# Fitting a minibinder to inosamine-phosphate amidinotransferase 1

This site on inosamine-phosphate amidinotransferase 1, from Bacillota, poses a mixed chemical problem. Its strands expose isoleucines and leucines, while nearby helices and loops mingle aromatic rings with charges. A binder has to cover the greasy surface without stranding polar groups away from water. All structures and outcomes here are computed, not measured.

Target sequence: MRDPFFTIGSTVIKGHLRLPHRKHEIDTINDYLVRATTAASAPYISVSKGYLEGGDVLVLGHDILVGYSGLASDITGIQWITDTLGSDYHIIPVKLHPHILHLDCALSLLRPGLMIVCPEAFIDGIPDQLKDWEHIDVTLAQATQLICNGLPIDERTYITDVAFTELIPRIEAHGIQVIALDYQISRMFGGSFRCTTQPLQRLT

Starting binder: MLEAKNVNAEIDFEKFTVRVDNKEYPIFFLGISGSTIMVVVYDDDDDEIKIFFVDPKTGKGKQYSVKRPR

Co-folded model of the target and the binder:
């Protein structure tokens, strides 16, 4: 399931999906987000050029990594976010393997300095912003099965699918609690938990 | 293996809270897939992380709870 929205700084952004699904469900949450952002006096804007899907967007403080593989977000959408967020953020395009849908299928940041990553997913190698991080490596086959699409809640807690039995103890070996949920519940959501670092905390 | 508890839940997108039975939580994470919403909260009273999967049309949901690792 692709995330139809994401947050960068104080701004909530409605993505522009290449292959939109379930329009009614997206329209319903959009109405609620307009009401919430208006009540908080927070900006809510829509991607108006190209494609930009929330699963491709990774905020690293001042840097924003934006994945593209040919399946979802594109260079035009990356240019839109570059133009829109101005000089406040450094937008870094990340070329992904053609079989990888989103950047969040290729990595998950468990805590500062530690990540789950599929190195083969990165055509030009792991970005400089992450090059010194410790790796828990997964294969391309595992990444296409969405093994990286868990949710890092905080520095000590990660939510993932109970089916990833070989990955879970590798994460736990780094002192991270894994909350393993039945994947069938997760697959009702279109197949994966999504990593949405910090963007929704600003709305509470 | 974590077991789910059936709950009634209502999400307030203006306050960015979820009310489950008689207790209201600030939302830490909100994820959306189809007609189901995943909500993660910290419950300081029980020292837990709570995860709700809610159908916003009916208010029916499931709750998972785990102790925080601290």
């Amino acid at each position: 399931m692709r995330d139809p929205f994401f947050t960068i700084g104080s701004t909530v952004i409605k993505g522009h999906l290449r292959l939109p699904h379930r329009k009614h469900e997206i329209d319903t949450i959009n109405d609620y987000l307009v009401r919430a952002t208006t009540a908080a006096s927070a900006p809510y804007i829509s991607v108006s050029k190209g494609y930009l899907e929330g699963g491709d967007v990774l905020v690293l403080g001042h840097d924003i990594l934006v994945g593209y593989s040919g399946l979802a977000s594109d260079i035009t959408g990356i240019q839109w976010i570059t133009d829109t967020l101005g000089s406040d953020y450094h937008i870094i395009p990340v070329k992904l393997h053609p079989h990888i849908l989103h950047l969040d299928c290729a990595l998950s940041l468990l805590r500062p300095g530690l990540m789950i990553v599929c190195p083969e997913a990165f055509i030009d190698g792991i970005p400089d912003q992450l090059k010194d991080w410790e790796h828990i490596d997964v294969t391309l086959a595992q990444a296409t099965q969405l093994i990286c699409n868990g949710l890092p809640i905080d520095e000590r807690t990660y939510i993932t699918d109970v089916a990833f039995t070989e990955l879970i103890p590798r994460i736990e070996a780094h002192g991270i609690q894994v909350i393993a949920l039945d994947y069938q519940i997760s697959r009702m959501f279109g197949g994966s938990f999504r990593c949405t670092t910090q963007p929704l905390q600003r709305l509470t | 293996m974590l077991e789910a508890k059936n709950v009634n839940a209502e999400i307030d997108f203006e306050k960015f809270t979820v009310r489950v039975d008689n207790k209201e939580y600030p939302i830490f994470f909100l994820g959306i897939s189809g007609s189901t919403i995943m909500v993660v909260v910290y419950d300081d009273d029980d020292d837990e992380i709570k995860i709700f999967f809610v159908d916003p049309k009916t208010g029916k949901g499931k709750q998972y709870s785990v102790k925080r690792p601290r």

The 70-residue binder, our first working design, meets the site mainly with its strands. Its M38, V40, I49, I51 and F53 cover a patch that includes target I153, I159, I179 and L181, while its loop residues F13 and E14 reach target Y32 and R35.

## Round 1

Changing T to A at position 36 and F to W at position 53 is predicted to be strongly deleterious. Strand position 36 has no stable contact either way. Binder F53 rests against target L181, I185 and F193, whereas tryptophan keeps only I185. The larger ring probably fits poorly, though the two mutations cannot be separated.

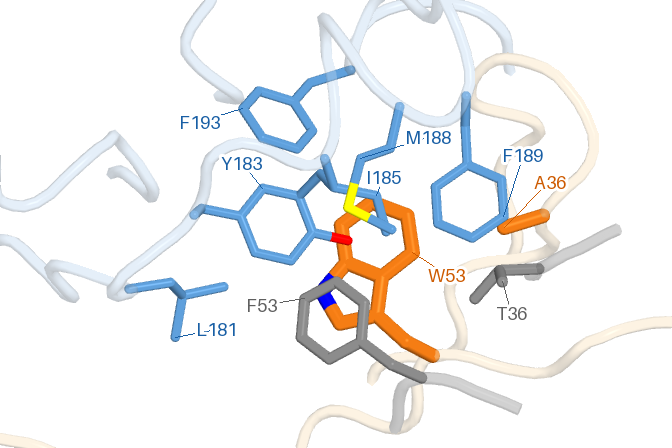
F to W at position 53 and T to A at position 36, near target L181, I185 and F193, with old side chains gray, new ones orange and target residues blue. Only one of the repeated predictions is pictured each time, with dashes for its possible hydrogen bonds; the discussion ignores those that don't recur across predictions.

## Round 2

With F to L at position 13 and F to M at position 53, the binder is predicted to bind more weakly. Its loop residue 13 keeps target Y32 but trades I29 for R35, and its M53 only grazes target L181 and Y183 as the pose shifts. Thinner hydrophobic coverage is a plausible cause.

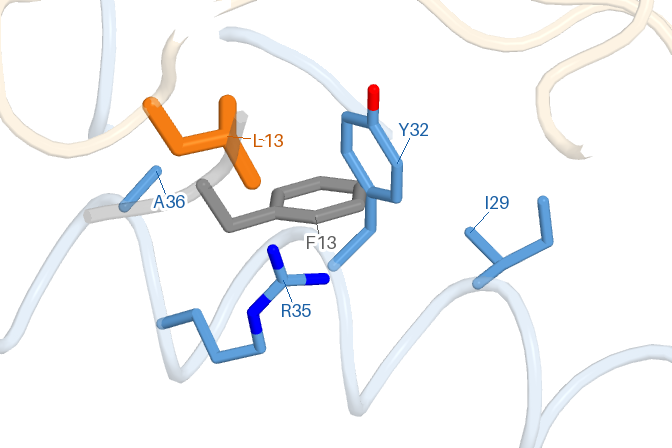
F to L at position 13, beside target I29, Y32 and R35.

## Round 3

Two strand mutations, F to E at position 28 and V to A at position 40, are predicted to be very harmful. Both original side chains lean on target I153. In the shifted complex, alanine scarcely reaches it and glutamate merely brushes target Q201, suggesting a cost to uncovering that isoleucine.

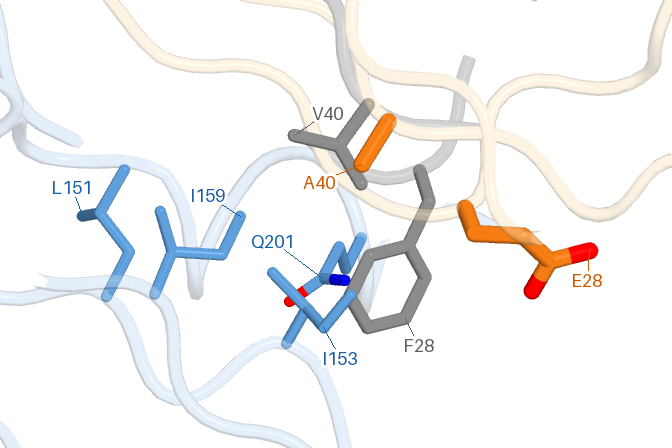
F to E at position 28 and V to A at position 40, with target I153 and Q201.

## Round 4

Combining S to W at position 33 with Y to N at position 42 is predicted to be highly deleterious. The binder moves, and its residue 33 leaves target M1 for Y183, I185 and M188. On the next strand, the short asparagine loses tyrosine's contact with target I153 and hydrogen bond to D154, which may outweigh the added surface.

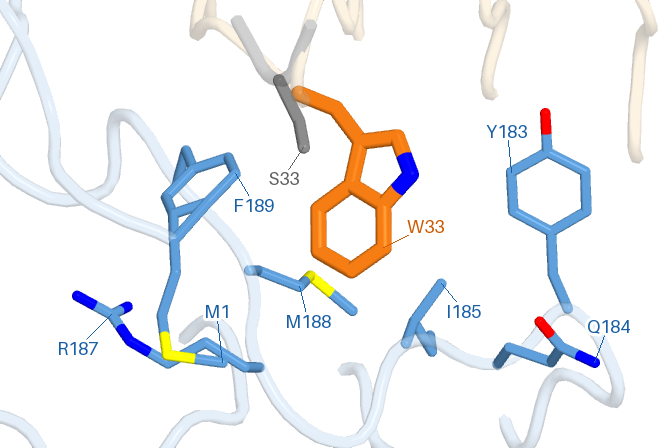
S to W at position 33, with target M1, Y183, I185 and M188.

## Round 5

A design carrying L to E at position 2 and P to G at position 26 is predicted to bind far more weakly. Binder L2 only skims target I179, A180 and L181, glutamate makes no lasting contact, and position 26 makes none before or after. These contacts explain little; flexible glycine might loosen its strand and contribute to the change in pose.

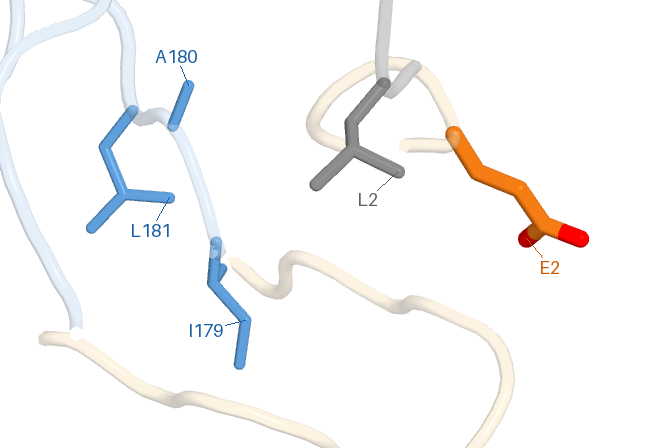
L to E at position 2, near target I179, A180 and L181.

## Round 6

The pairing of L to F at position 2 and F to Q at position 28 is predicted to be severely harmful. The new ring settles on target I179 and L181, but glutamine gives up target I153. As the pose changes, binder I49 loses target I179 and binder I51 loses target I159, so a peripheral gain seems to come at the centre's expense.

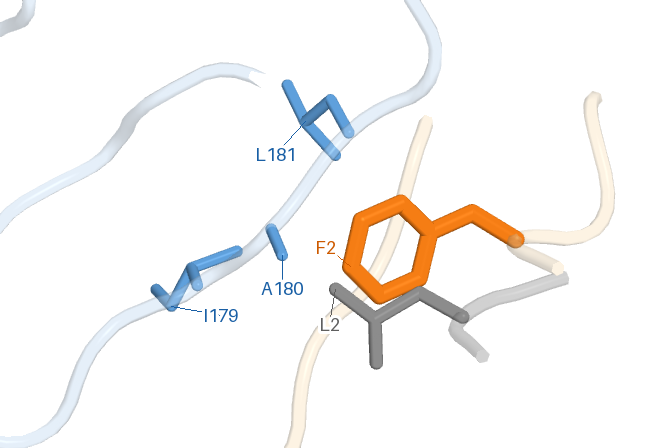
L to F at position 2, alongside target I179, A180 and L181.

## Round 7

Introducing S to D at position 33 and P to W at position 69 is predicted to be beneficial, and this becomes the working design. Where serine touched target M1, aspartate forms a salt bridge with R187, hydrogen bonds to Y183 and contacts M188. In the binder's tail, proline met target R156 and Q177; tryptophan spreads over E172, G175, I176 and Q177, with a backbone hydrogen bond to the last.

The pose adjusts, pairing the backbones of binder I32 and target F189. The salt bridge from binder E14 to target R35 disappears, as in every earlier round, so it appears dispensable. Either mutation, or both, could supply the gain.

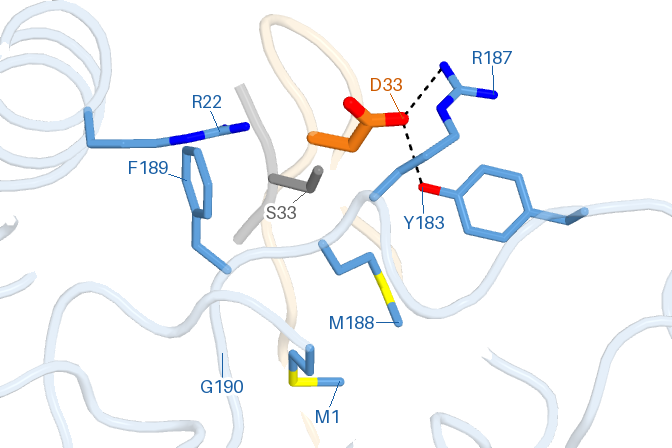
S to D at position 33, with target M1, Y183, R187 and M188.

## Round 8

Against the new working design, F to V at position 16 with L to I at position 30 is predicted to be neutral, and neither is kept. Both original strand residues now touch target F193. Valine loses contact and isoleucine only brushes target G190, suggesting that these two contacts with F193 contribute little.

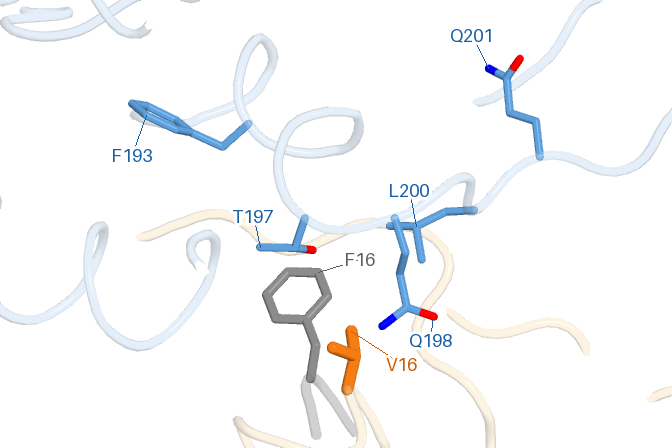
F to V at position 16, near target F193, T197 and L200.

## Round 9

After Y to R at position 42 and W to Q at position 69, the binder is predicted to bind more weakly. Arginine exchanges tyrosine's hydrogen bond to target D154 for one to the I153 backbone. Glutamine holds target Q177 but releases E172, G175 and I176. The broad indole surface may matter, although the lost D154 bond could also contribute.

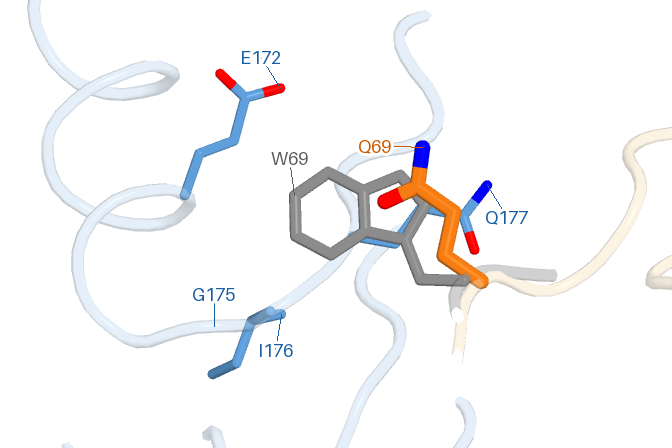
W to Q at position 69, beside target E172, G175, I176 and Q177.

## Round 10

Mutating V to W at position 40 and I to Y at position 51 is predicted to be strongly deleterious. Residue 40 moves from target I153 to I159, L181 and M188. Binder I51 sat among target I159, I179 and L181, yet tyrosine hardly reaches L181. Two bulky rings probably crowd the centre, consistent with the displaced pose and broken backbone bond to target F189.

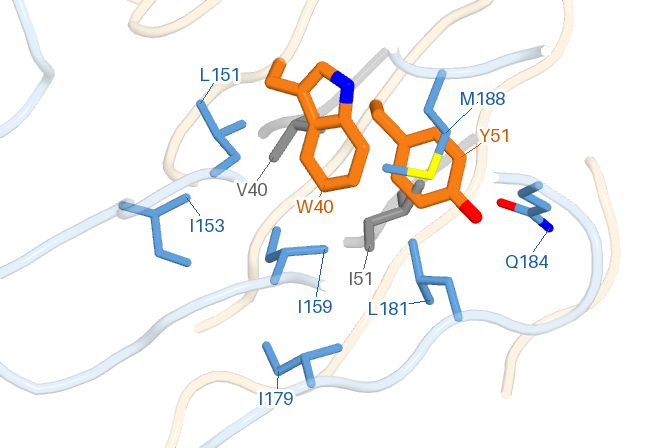
V to W at position 40 and I to Y at position 51, among target I153, I159, I179 and L181.

## Round 11

Together, I to V at position 32 and F to D at position 53 are predicted to be very harmful. Valine keeps target I29 but loses Y32 and the backbone bond to F189. Aspartate abandons the ring's contacts with target L181 and Y183, and the binder shifts. A carboxylate is costly to strip of water, so it likely suits this nonpolar spot badly.

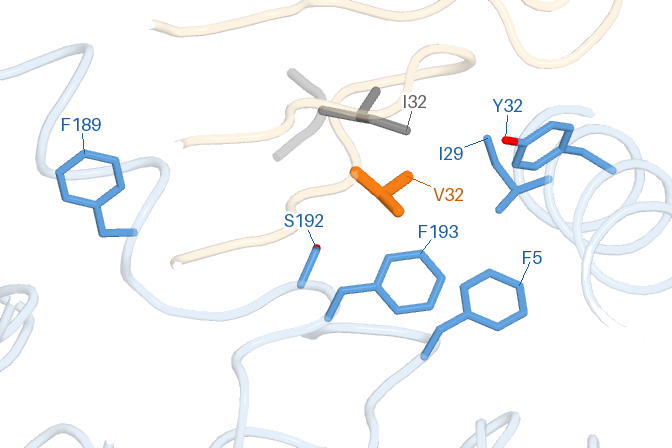
I to V at position 32, with target I29, Y32, F189 and F193.

## Round 12

Changing F to H at position 28 and P to A at position 56 is predicted to be helpful, and both enter the working design. Binder F28 lay against target I153 and shared a backbone hydrogen bond with C195; histidine instead hydrogen bonds to the I153 backbone. Loop position 56 loses only a faint touch on target Y32.

Meanwhile, binder I49 picks up target I153, and the backbone of binder I32 bonds to target R22. Histidine may offer a polar fit that glutamate and glutamine did not, but its effect is not isolated.

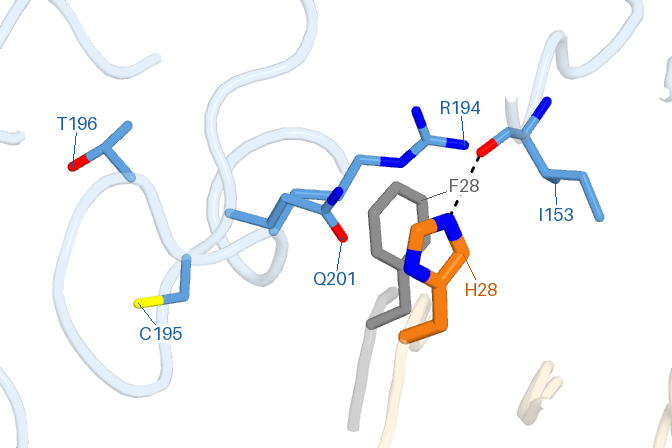
F to H at position 28, near target I153 and C195.

## Round 13

The combination of F to E at position 13 and V to S at position 66 is predicted to be harmless, with no clear gain, and is not carried forward. Glutamate retains target Y32 and adds a salt bridge to R35; serine, on the last strand, retains target I179 and hydrogen bonds to Q177. The new bonds may only repay the cost of displacing water.

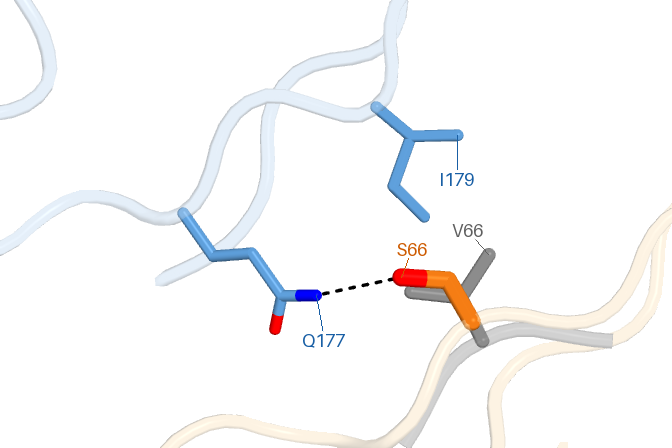
V to S at position 66, beside target Q177 and I179.

## Round 14

With F to I at position 16 and R to N at position 68, the design is predicted to bind more weakly. Isoleucine loses target F193, while the tail's asparagine forfeits a salt bridge to target D154 and just grazes Q177. Since valine at position 16 was tolerated in round 8, the missing charge pair is the likelier cause.

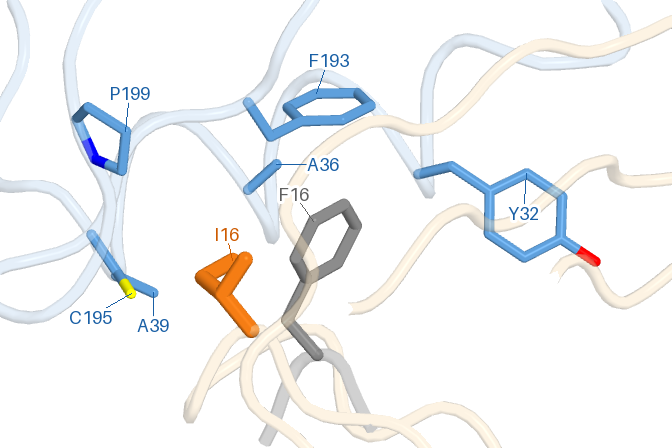
F to I at position 16, with target Y32, F193 and C195.

## Round 15

Substituting F to L at position 16 and D to L at position 33 is predicted to be deleterious. Residue 16 trades target F193 for L200. Binder D33, despite the nearby negative charge of target E25, pairs with R22 and R187 and hydrogen bonds to Y183; leucine keeps only the M188 contact. The pose shifts and backbone bonds from binder I32 and G34 break, suggesting that aspartate anchors this segment.

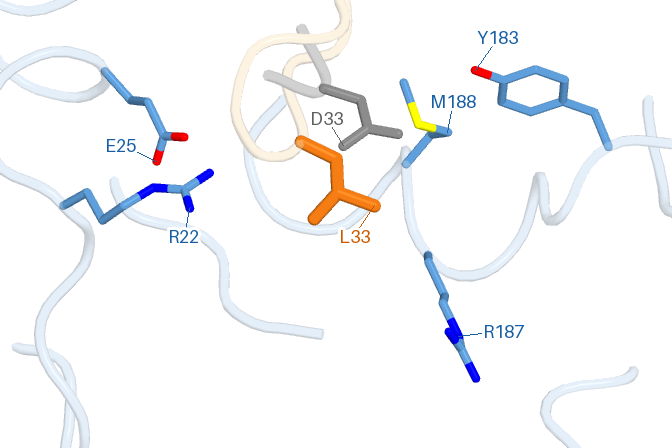
D to L at position 33, among target R22, E25, Y183, R187 and M188.

## Round 16

Making F to Y at position 16 and L to F at position 30 is predicted to be neutral, so the working design stands. Both positions leave target F193: tyrosine hydrogen bonds to target T197 and meets Q201, while phenylalanine finds target Y32. As in round 8, these positions appear permissive.

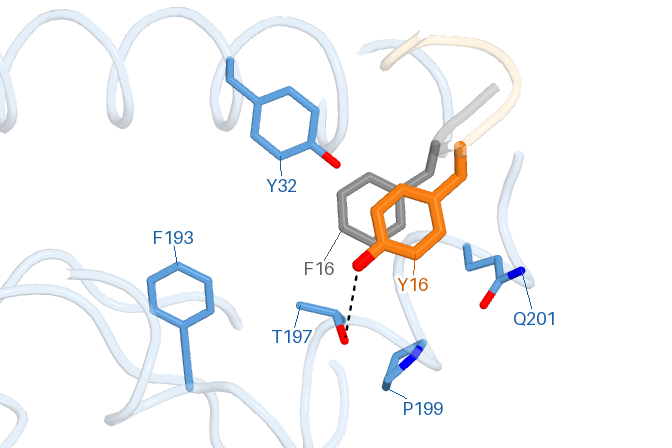
F to Y at position 16, near target F193, T197 and Q201.

## What the predictions favor

The best design comes from round 12 and is predicted to bind far more tightly than the start. It carries S to D at position 33, P to W at position 69, F to H at position 28 and P to A at position 56.

Final binder: MLEAKNVNAEIDFEKFTVRVDNKEYPIHFLGIDGSTIMVVVYDDDDDEIKIFFVDAKTGKGKQYSVKRWR

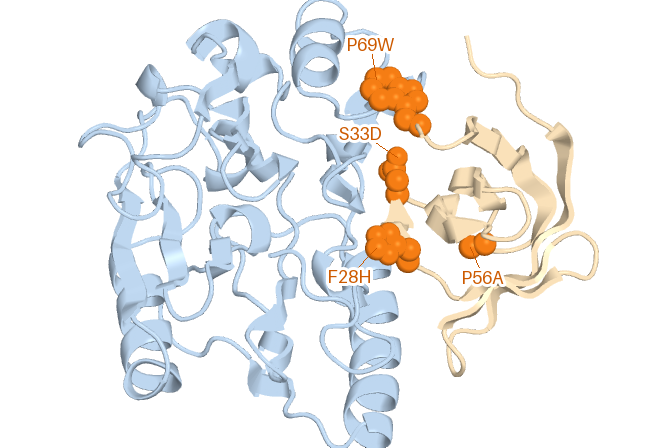
The final complex, with the target pale blue, the binder pale orange and side chains that differ from the start as orange spheres.

Because mutations came in pairs, preferences at single positions remain inferences. The predictions favor a closely fitted hydrophobic centre: medium-sized nonpolar side chains at binder positions 38, 40, 49 and 51, with phenylalanine at 53, covering target I153, I159, I179 and L181.

Around it, they favor specific partners. Binder D33 faces target R22, Y183 and R187, beside the backbone bond from binder I32 to target F189. Binder H28 and Y42 hydrogen bond around target I153 and D154, binder R68 complements the charge of D154, and binder W69 lays a broad ring across target E172 and G175 to Q177.

Binder positions 13, 16, 30 and 66 seem to allow some variation. The changes to avoid, by these predictions, are crowding positions 40 and 51 with large rings, replacing F53, uncovering target I153, and stripping the charges from binder positions 33 and 68.